# Swapping residues in a nanobody against Pleckstrin homology domain-containing family J member 1

The target is Pleckstrin homology domain-containing family J member 1: MRYNEKELQALSRQPAEMAAELGMRGPKKGSVVKRRLVKLVVNFLFYFRTDEAEPVGALLLEHCRVTQEEPSGFSISFLEDPERKYHFECCSEEQCQEWMAALRRARWVTSSCGGASSSTGMRSRR

The starting nanobody, our first parent: EVQLVESGGGVVQPGGSLRLSCAASGFTLSDYRMYWYRQAAGIERELIASISYSGRTNYADSVKGRFTISRDNSENTMYLQMNSLRAEDTGLYYCVKGGEYFDEDYPLADVWGQGTLVTVSS

A model of the two together, with the target as the first chain:
């Protein structure tokens, strides 16, 4: 499904599968961890300044990898842009596992997991 | 077909002003995040300004307070007002359309214009 920013901003206001305030660091060199409201809607991860309704970003969870970096921390990286990597800090190991599981299910291209075959005969929930 | 055509570049003395325009066709400009980038010879392209769907603007520190991004939705056109120009502002200025997703922390460029040249010299 193709979206423009107008449509994405509208989508960001829909009920979320998951939402939480997380620590988040973007991919730009020298970026620091900031508190963000992070919201999963369909296959988009929206993130917001905690005091604003307009999203700072809308990340399309397509061709991406979700990796645990620390017990309570994970990252999202994009296969076609190795420098585009986002880090997230959860408040607990349980929250980290819940987020990683949801993000992996939401991925557009590899619904069964990173490393899943492209074979049409394979069940997607491996 | 998406097209972006920049205009308004030229030669100007330090301290002068220019207004760049970007005429868009093939899409509604105000439905997307839009950007101005610039490139000086031998240097990487630099993001200098952005305007979101809602009209929120952001600027690089190097131009903040001197440059203003704006748009006219009835003309499907974006502008960059450049004031207090300096020699280091010399470069090729590009209009850029955002894509299917967006990120202030990692701008995602979809379509680029050809650029318009700005030269600041005495």
């Amino acid at each position: 499904m193709r979206y423009n920013e107008k449509e994405l901003q509208a989508l960001s206001r829909q009920p979320a599968e998951m939402a939480a305030e997380l620590g988040m660091r973007g991919p730009k060199k020298g970026s620091v961890v900031k508190r963000r409201l992070v919201k999963l809607v369909v296959n988009f991860l929206f993130y917001f300044r905690t005091d604003e309704a307009e999203p700072v970003g809308a990340l399309l969870l397509e061709h991406c990898r979700v990796t645990q970096e620390e017990p309570s921390g994970f990252s999202i990286s994009f296969l076609e842009d190795p420098e585009r990597k986002y880090h997230f800090e959860c408040c607990s190991e349980e929250q980290c596992q819940e987020w990683m599981a949801a993000l992996r299910r939401a991925r557009w291209v590899t619904s069964s997991c990173g490393g899943a075959s492209s074979s049409t005969g394979m069940r997607s929930r491996r | 077909e998406v097209q972006l055509v920049e205009s308004g570049g030229g030669v100007v003395q330090p301290g002068g002003s220019l207004r760049l325009s970007c005429a868009a066709s093939g899409f509604t400009l105000s439905d997307y995040r839009m950007y101005w980038y610039r490139q000086a010879a031998g240097i990487e392209r630099e993001l200098i300004a952005s305007i979101s769907y809602s009209g929120r603007t952001n600027y690089a520190d190097s131009v903040k307070g001197r440059f203003t991004i704006s748009r006219d939705n009835s003309e499907n056109t974006m502008y960059l007002q450049m004031n207090s120009l300096r020699a280091e502002d010399t470069g090729l200025y590009y209009c850029v359309k955002g894509g299917e997703y967006f990120d202030e922390d990692y701008p995602l460029a979809d379509v680029w214009g050809q650029g318009t040249l700005v030269t600041v010299s005495s």

All structures and binding outcomes here are computed predictions, and none has been measured.

## D31E and E100Y

What happens to binding when the nanobody carries D31E and E100Y? It probably improves. E31 keeps the backbone hydrogen bonds to the target's E5 and K6, while its longer side chain adds a hydrogen bond to N4 and a salt bridge to K6. Where E100 only grazes the surface, Y100 rests against the target's R2 and L60. Either swap may help, and this mutant becomes the parent.

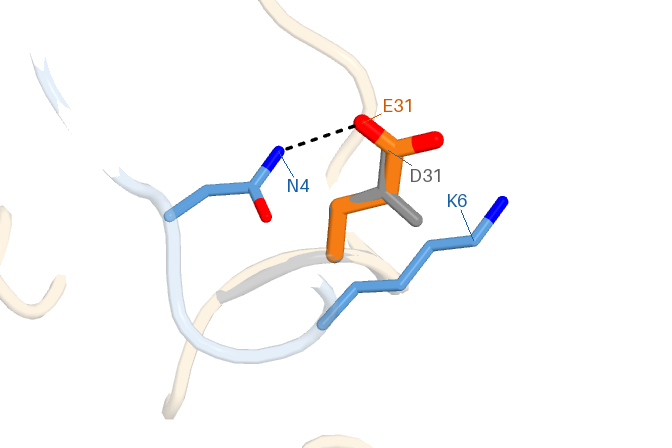
D31E, with the old side chain gray, the new one orange, and target residues N4 and K6 blue. Each close-up shows one of several predicted models, with close polar atoms joined by dashes; the text goes by what most predictions agree on, which may be fewer bonds.

## R33Y and E104F

Would R33Y with E104F make binding worse or better? Far worse, by prediction. Y33 still touches the target's E5 but cannot form arginine's salt bridge. F104 loses the salt bridge to the target's R49 and the backbone bond to V56, and the binder's D105 parts from target R36. Losing three charge pairs plausibly explains the drop.

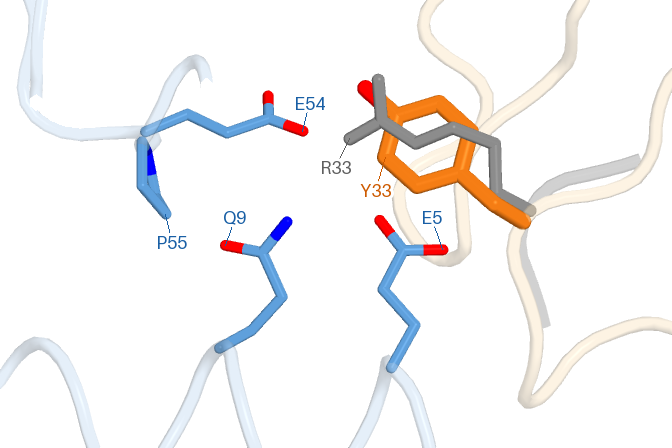
R33Y near target E5, Q9, E54 and P55.

## E31D and Y100I

Should the E31D, Y100I mutant keep, gain or lose binding? It is likely to lose a great deal. The shorter D31 gives up its bonds to the target's N4 and K6, suggesting that reach matters as well as charge. I100 also leaves the target's R2 and L60 for Y3, so the cost may be shared.

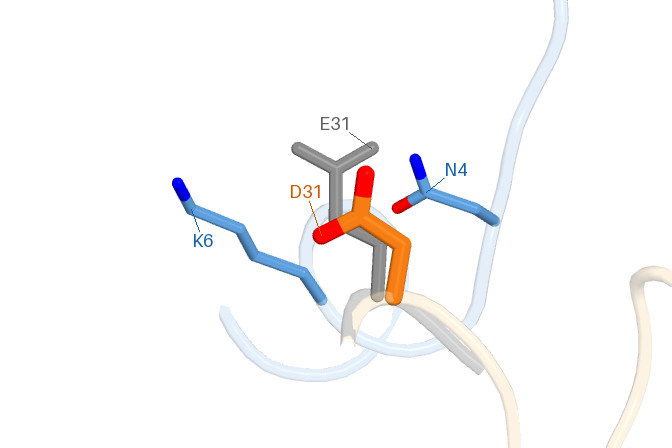
E31D beside target N4 and K6.

## F102W and E104S

How would F102W and E104S change the interaction? They are predicted to weaken it greatly. W102 retains phenylalanine's contacts and adds the target's Q9 and a hydrogen bond to V56. S104 still holds target V56 but has no charge to pair with R49. That loss may be responsible, though tryptophan's bulk could also count.

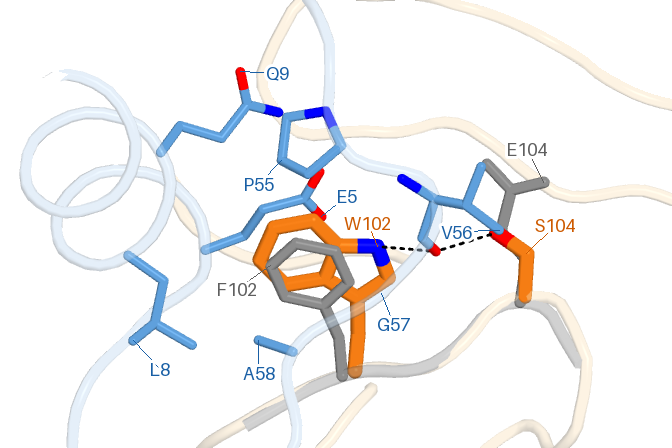
F102W and E104S among target E5, L8, Q9 and P55 to A58.

## R56E and P107E

How does the R56E, P107E mutant fare against the parent? Far worse, in the model. Reversing the charge at binder position 56 breaks the salt bridge to target E52, and the binder's S52 loses its hydrogen bond to target E54. This acidic loop probably repels glutamate. E107 finds no lasting partner, whereas proline brushes the target's K28.

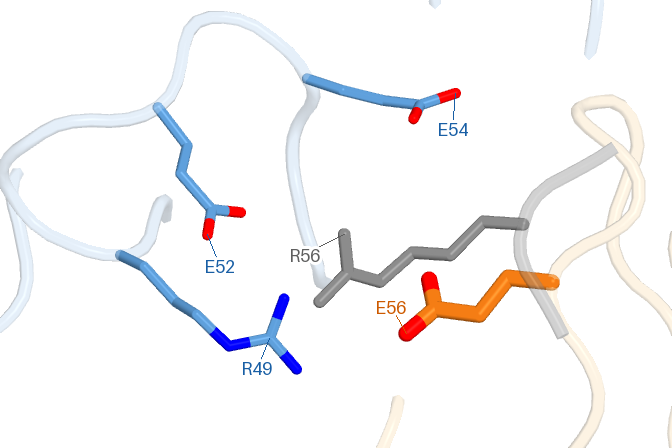
R56E near target R49, E52 and E54.

## Y32M and F102M

With Y32M and F102M, does the binder become less sticky? Yes, it is expected to. M32 touches the target's N4 as tyrosine does. M102, however, loses the target's V56 and G57, suggesting that a flexible chain covers this patch less well than a flat ring.

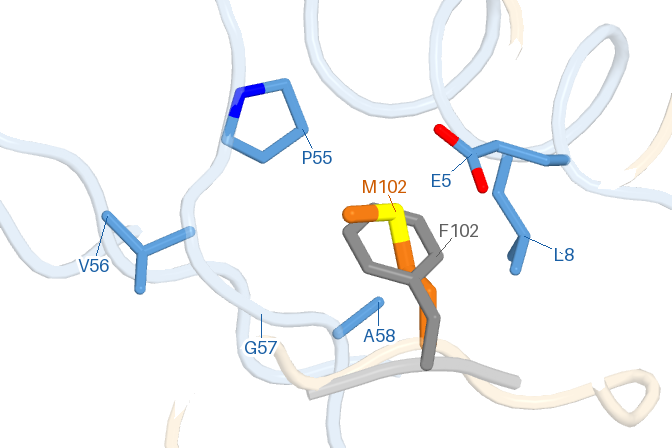
F102M among target E5, L8 and P55 to A58.

## E31S and Y106V

What happens to binding with E31S and Y106V? It probably deteriorates sharply. Short, neutral S31 keeps its backbone bonds but loses the hydrogen bond to target N4 and the salt bridge to K6. V106 reaches only the target's P27, giving up D81 and R84. Two separate patches suffer at once.

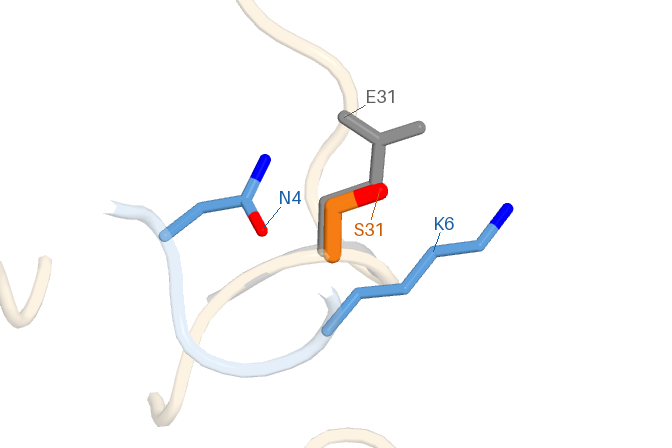
E31S beside target N4 and K6.

## Y101V and P107Q

Would Y101V with P107Q make a worse binder or a better one? A far worse one, by prediction. The smaller V101 keeps the target's L60 but misses R84, and Q107 makes no stable contact in place of proline's faint one. Farther away, the binder's E31 loses its salt bridge to target K6, so the fit may shift more widely.

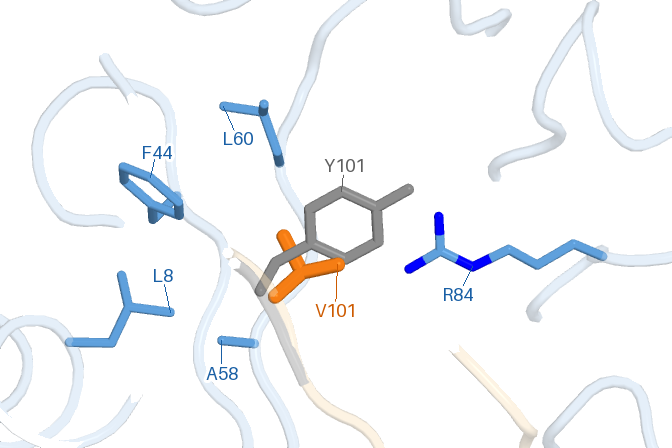
Y101V near target L8, F44, L60 and R84.

## D103N and Y106E

Is the D103N, Y106E mutant expected to keep, gain or lose binding? It is likely to lose heavily. N103 preserves the hydrogen bonds to the target's Y47 and Y86, but not the close packing. E106 exchanges the target's D81 and R84 for K28, perhaps because an acid sits poorly near D81.

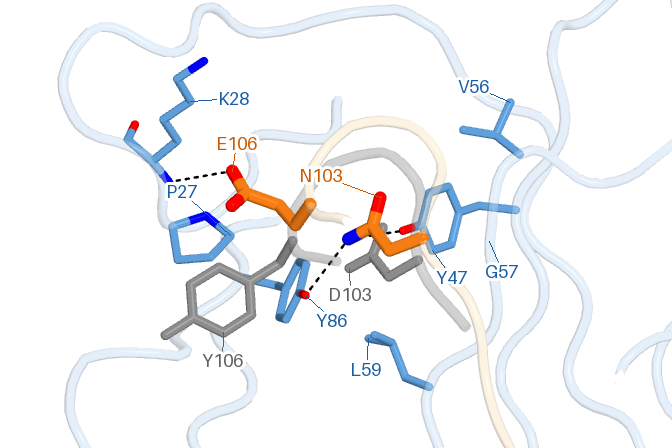
D103N and Y106E with target P27, K28, Y47 and Y86.

## S54H and Y101M

How would S54H and Y101M change the interaction? They would probably weaken it. H54 leans on the target's Q9 and E54 but lacks serine's hydrogen bond to E54. M101, like valine, keeps the target's L60 and loses R84, which hints that this arginine prefers an aromatic neighbor.

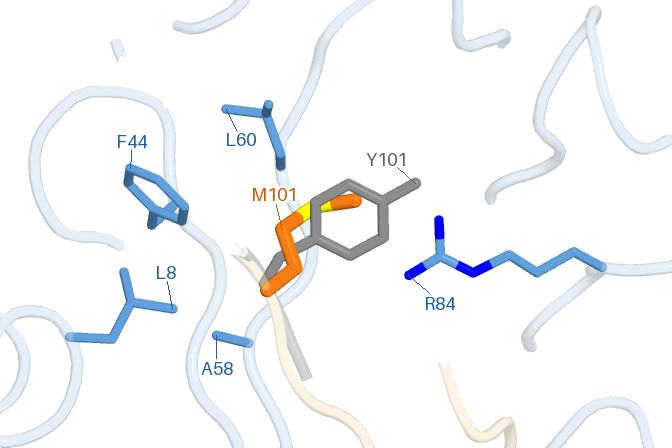
Y101M near target L8, F44, L60 and R84.

## Y101F and F102I

How does the Y101F, F102I mutant compare with the parent? Its predicted binding is worse. F101 loses the target's L60 and only skims R84, so a ring alone seems insufficient. Branched I102 keeps the backbone bond to target A58 but covers less surface, losing P55 and V56.

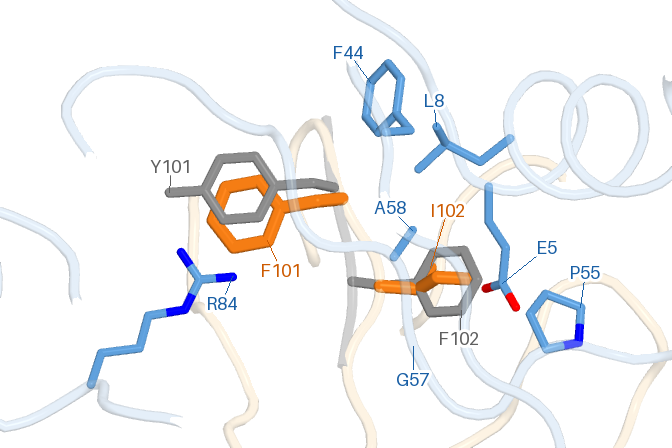
Y101F and F102I with target E5, L8, A58 and R84.

## F102S and D103V

With F102S and D103V, does the binder become less sticky? Yes, far less, by prediction. The mutant cannot be placed reliably on the target, so its contacts are unknown. Removing both the broadly packed ring and the hydrogen-bond partner of the target's Y47 and Y86 plausibly dismantles the core of the interface.

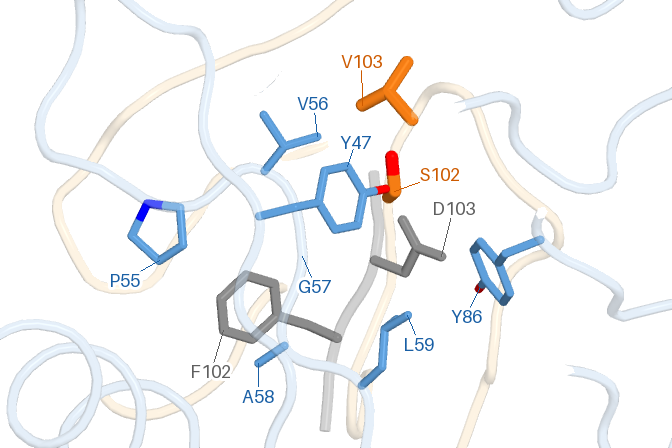
F102S and D103V laid onto the parent's pose, near target Y47, P55 to L59 and Y86.

## Y100S and Y106E

What happens to binding with Y100S and Y106E? It probably falls steeply. S100 trades packing against the target's R2 and L60 for a hydrogen bond to the backbone of Y3. E106 again abandons the target's D81 and R84, and the binder's D105 again loses its bond to target Y47. The repetition casts suspicion on Y106E without isolating it.

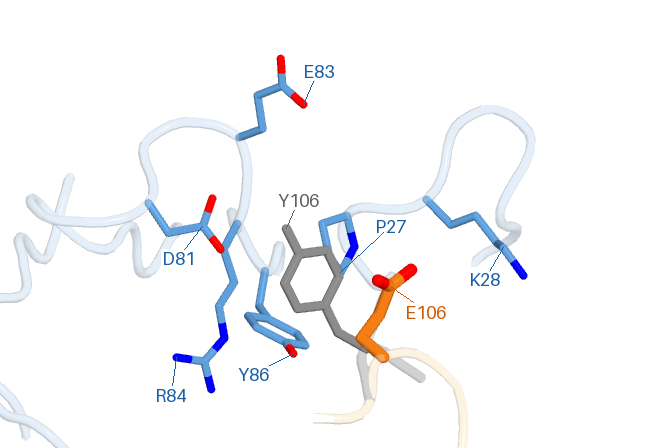
Y106E near target P27, K28, D81 and R84.

## Y32W and R33Y

Would Y32W with R33Y make binding worse or better? Better, by prediction, and this mutant becomes the parent. W32 still touches target N4, and Y33 holds target E5 without the salt bridge, so local contacts do not explain the gain. Elsewhere, the binder's R56 gains a salt bridge to target E54, and D105 switches from target R36 to K34. Since R33Y is acceptable here, E104F looks the likelier cause of the earlier loss.

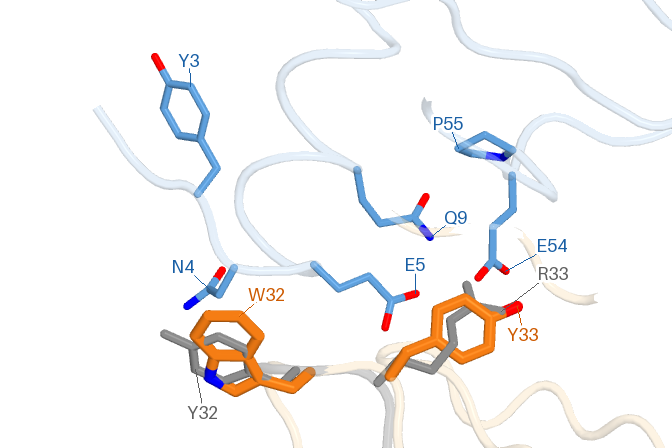
Y32W and R33Y near target N4, E5, Q9 and E54.

## Y53F and Y101W

Should the Y53F, Y101W mutant keep, gain or lose binding? It is likely to gain, and both swaps carry forward. F53 keeps tyrosine's contacts with the target's E5 and K6, so the hydroxyl appears dispensable. W101 lies against target R84 but loses the hydrogen bond to it and the contact with L60. A broader ring may suit arginine's flat, charged group, though the contacts alone do not explain the improvement.

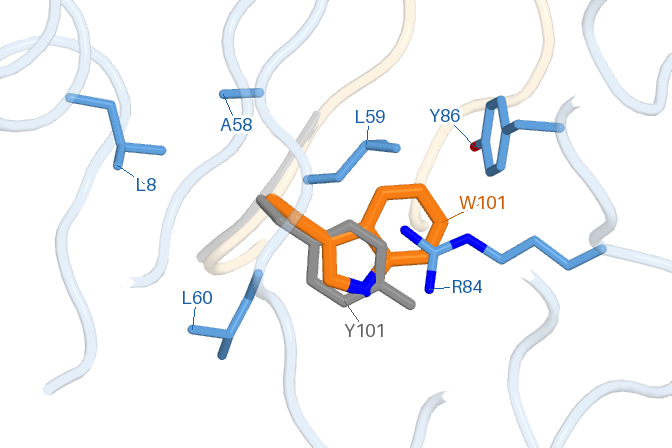
Y101W near target L60, R84 and Y86.

## F53Y and Y100S

How would F53Y and Y100S change the interaction? They would likely leave it about level, and the parent stays. Restoring the hydroxyl at binder position 53 changes none of its contacts, while S100 only grazes the target's R2 and L60. Tyrosine's packing there seems to matter little in this parent.

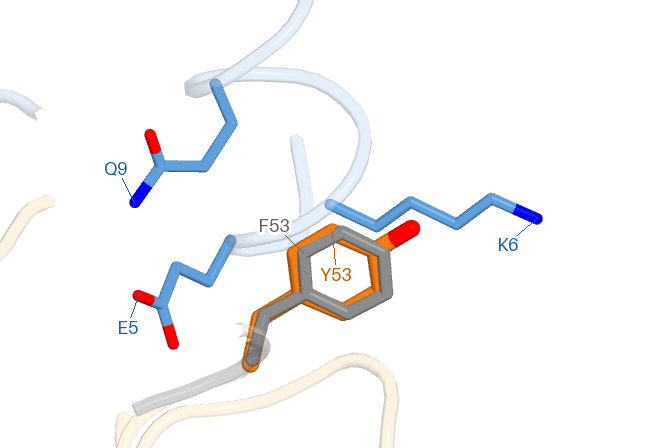
F53Y beside target E5, K6 and Q9.

## W32Y and D103V

How does the W32Y, D103V mutant fare against the parent? Far worse, in the model, with no reliable bound arrangement. Earlier parents dock with Y32, so suspicion falls on V103, whose side chain cannot hydrogen-bond to the target's Y47 and Y86.

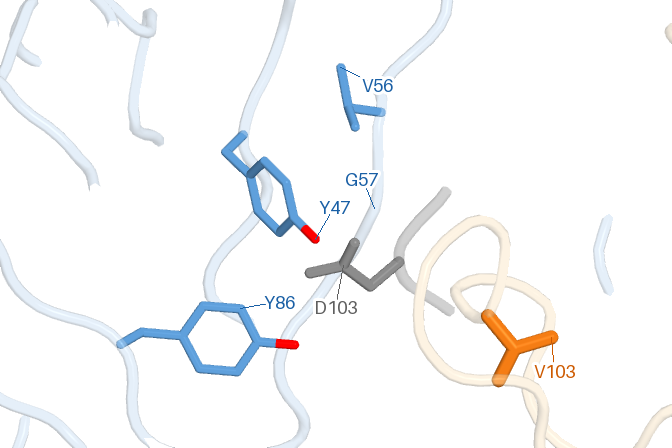
D103V near target Y47, V56, G57 and Y86.

## The resulting design

The best design carries D31E, Y32W, R33Y, Y53F, E100Y and Y101W, and is predicted to bind far better than the starting nanobody.

Its sequence: EVQLVESGGGVVQPGGSLRLSCAASGFTLSEWYMYWYRQAAGIERELIASISFSGRTNYADSVKGRFTISRDNSENTMYLQMNSLRAEDTGLYYCVKGGYWFDEDYPLADVWGQGTLVTVSS

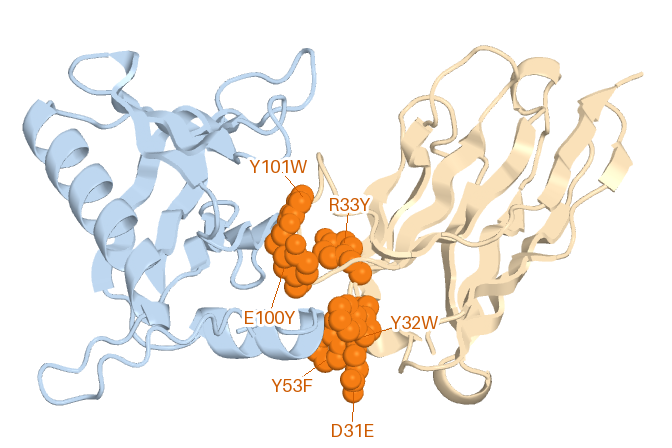
The final complex, with the target pale blue, the binder pale orange and changed side chains as orange spheres.

## What does this target want from a binder?

The predictions favor a core built on the binder's CDR3 loop. F102 lies between the target's helix at E5 and L8 and its P55 to A58 stretch, D103 bonds to target Y47 and Y86, and acidic E104 pairs with target R36 and R49. On either side, aromatic W101 and Y106 meet target R84. Position 100 appears more forgiving.

In CDR1 and CDR2, they favor complementary charges with enough reach: E31 for target K6, and R56 for target E52 and E54. Aromatic rings suit binder positions 32, 33 and 53, while serines at 52 and 54 supply hydrogen bonds.

Because the swaps come in pairs, each preference is an inference. With that caution, the predictions argue against shortening binder residue 31, reversing the charge at 56, removing the acids at 103 and 104, or giving up the rings at 101, 102 and 106.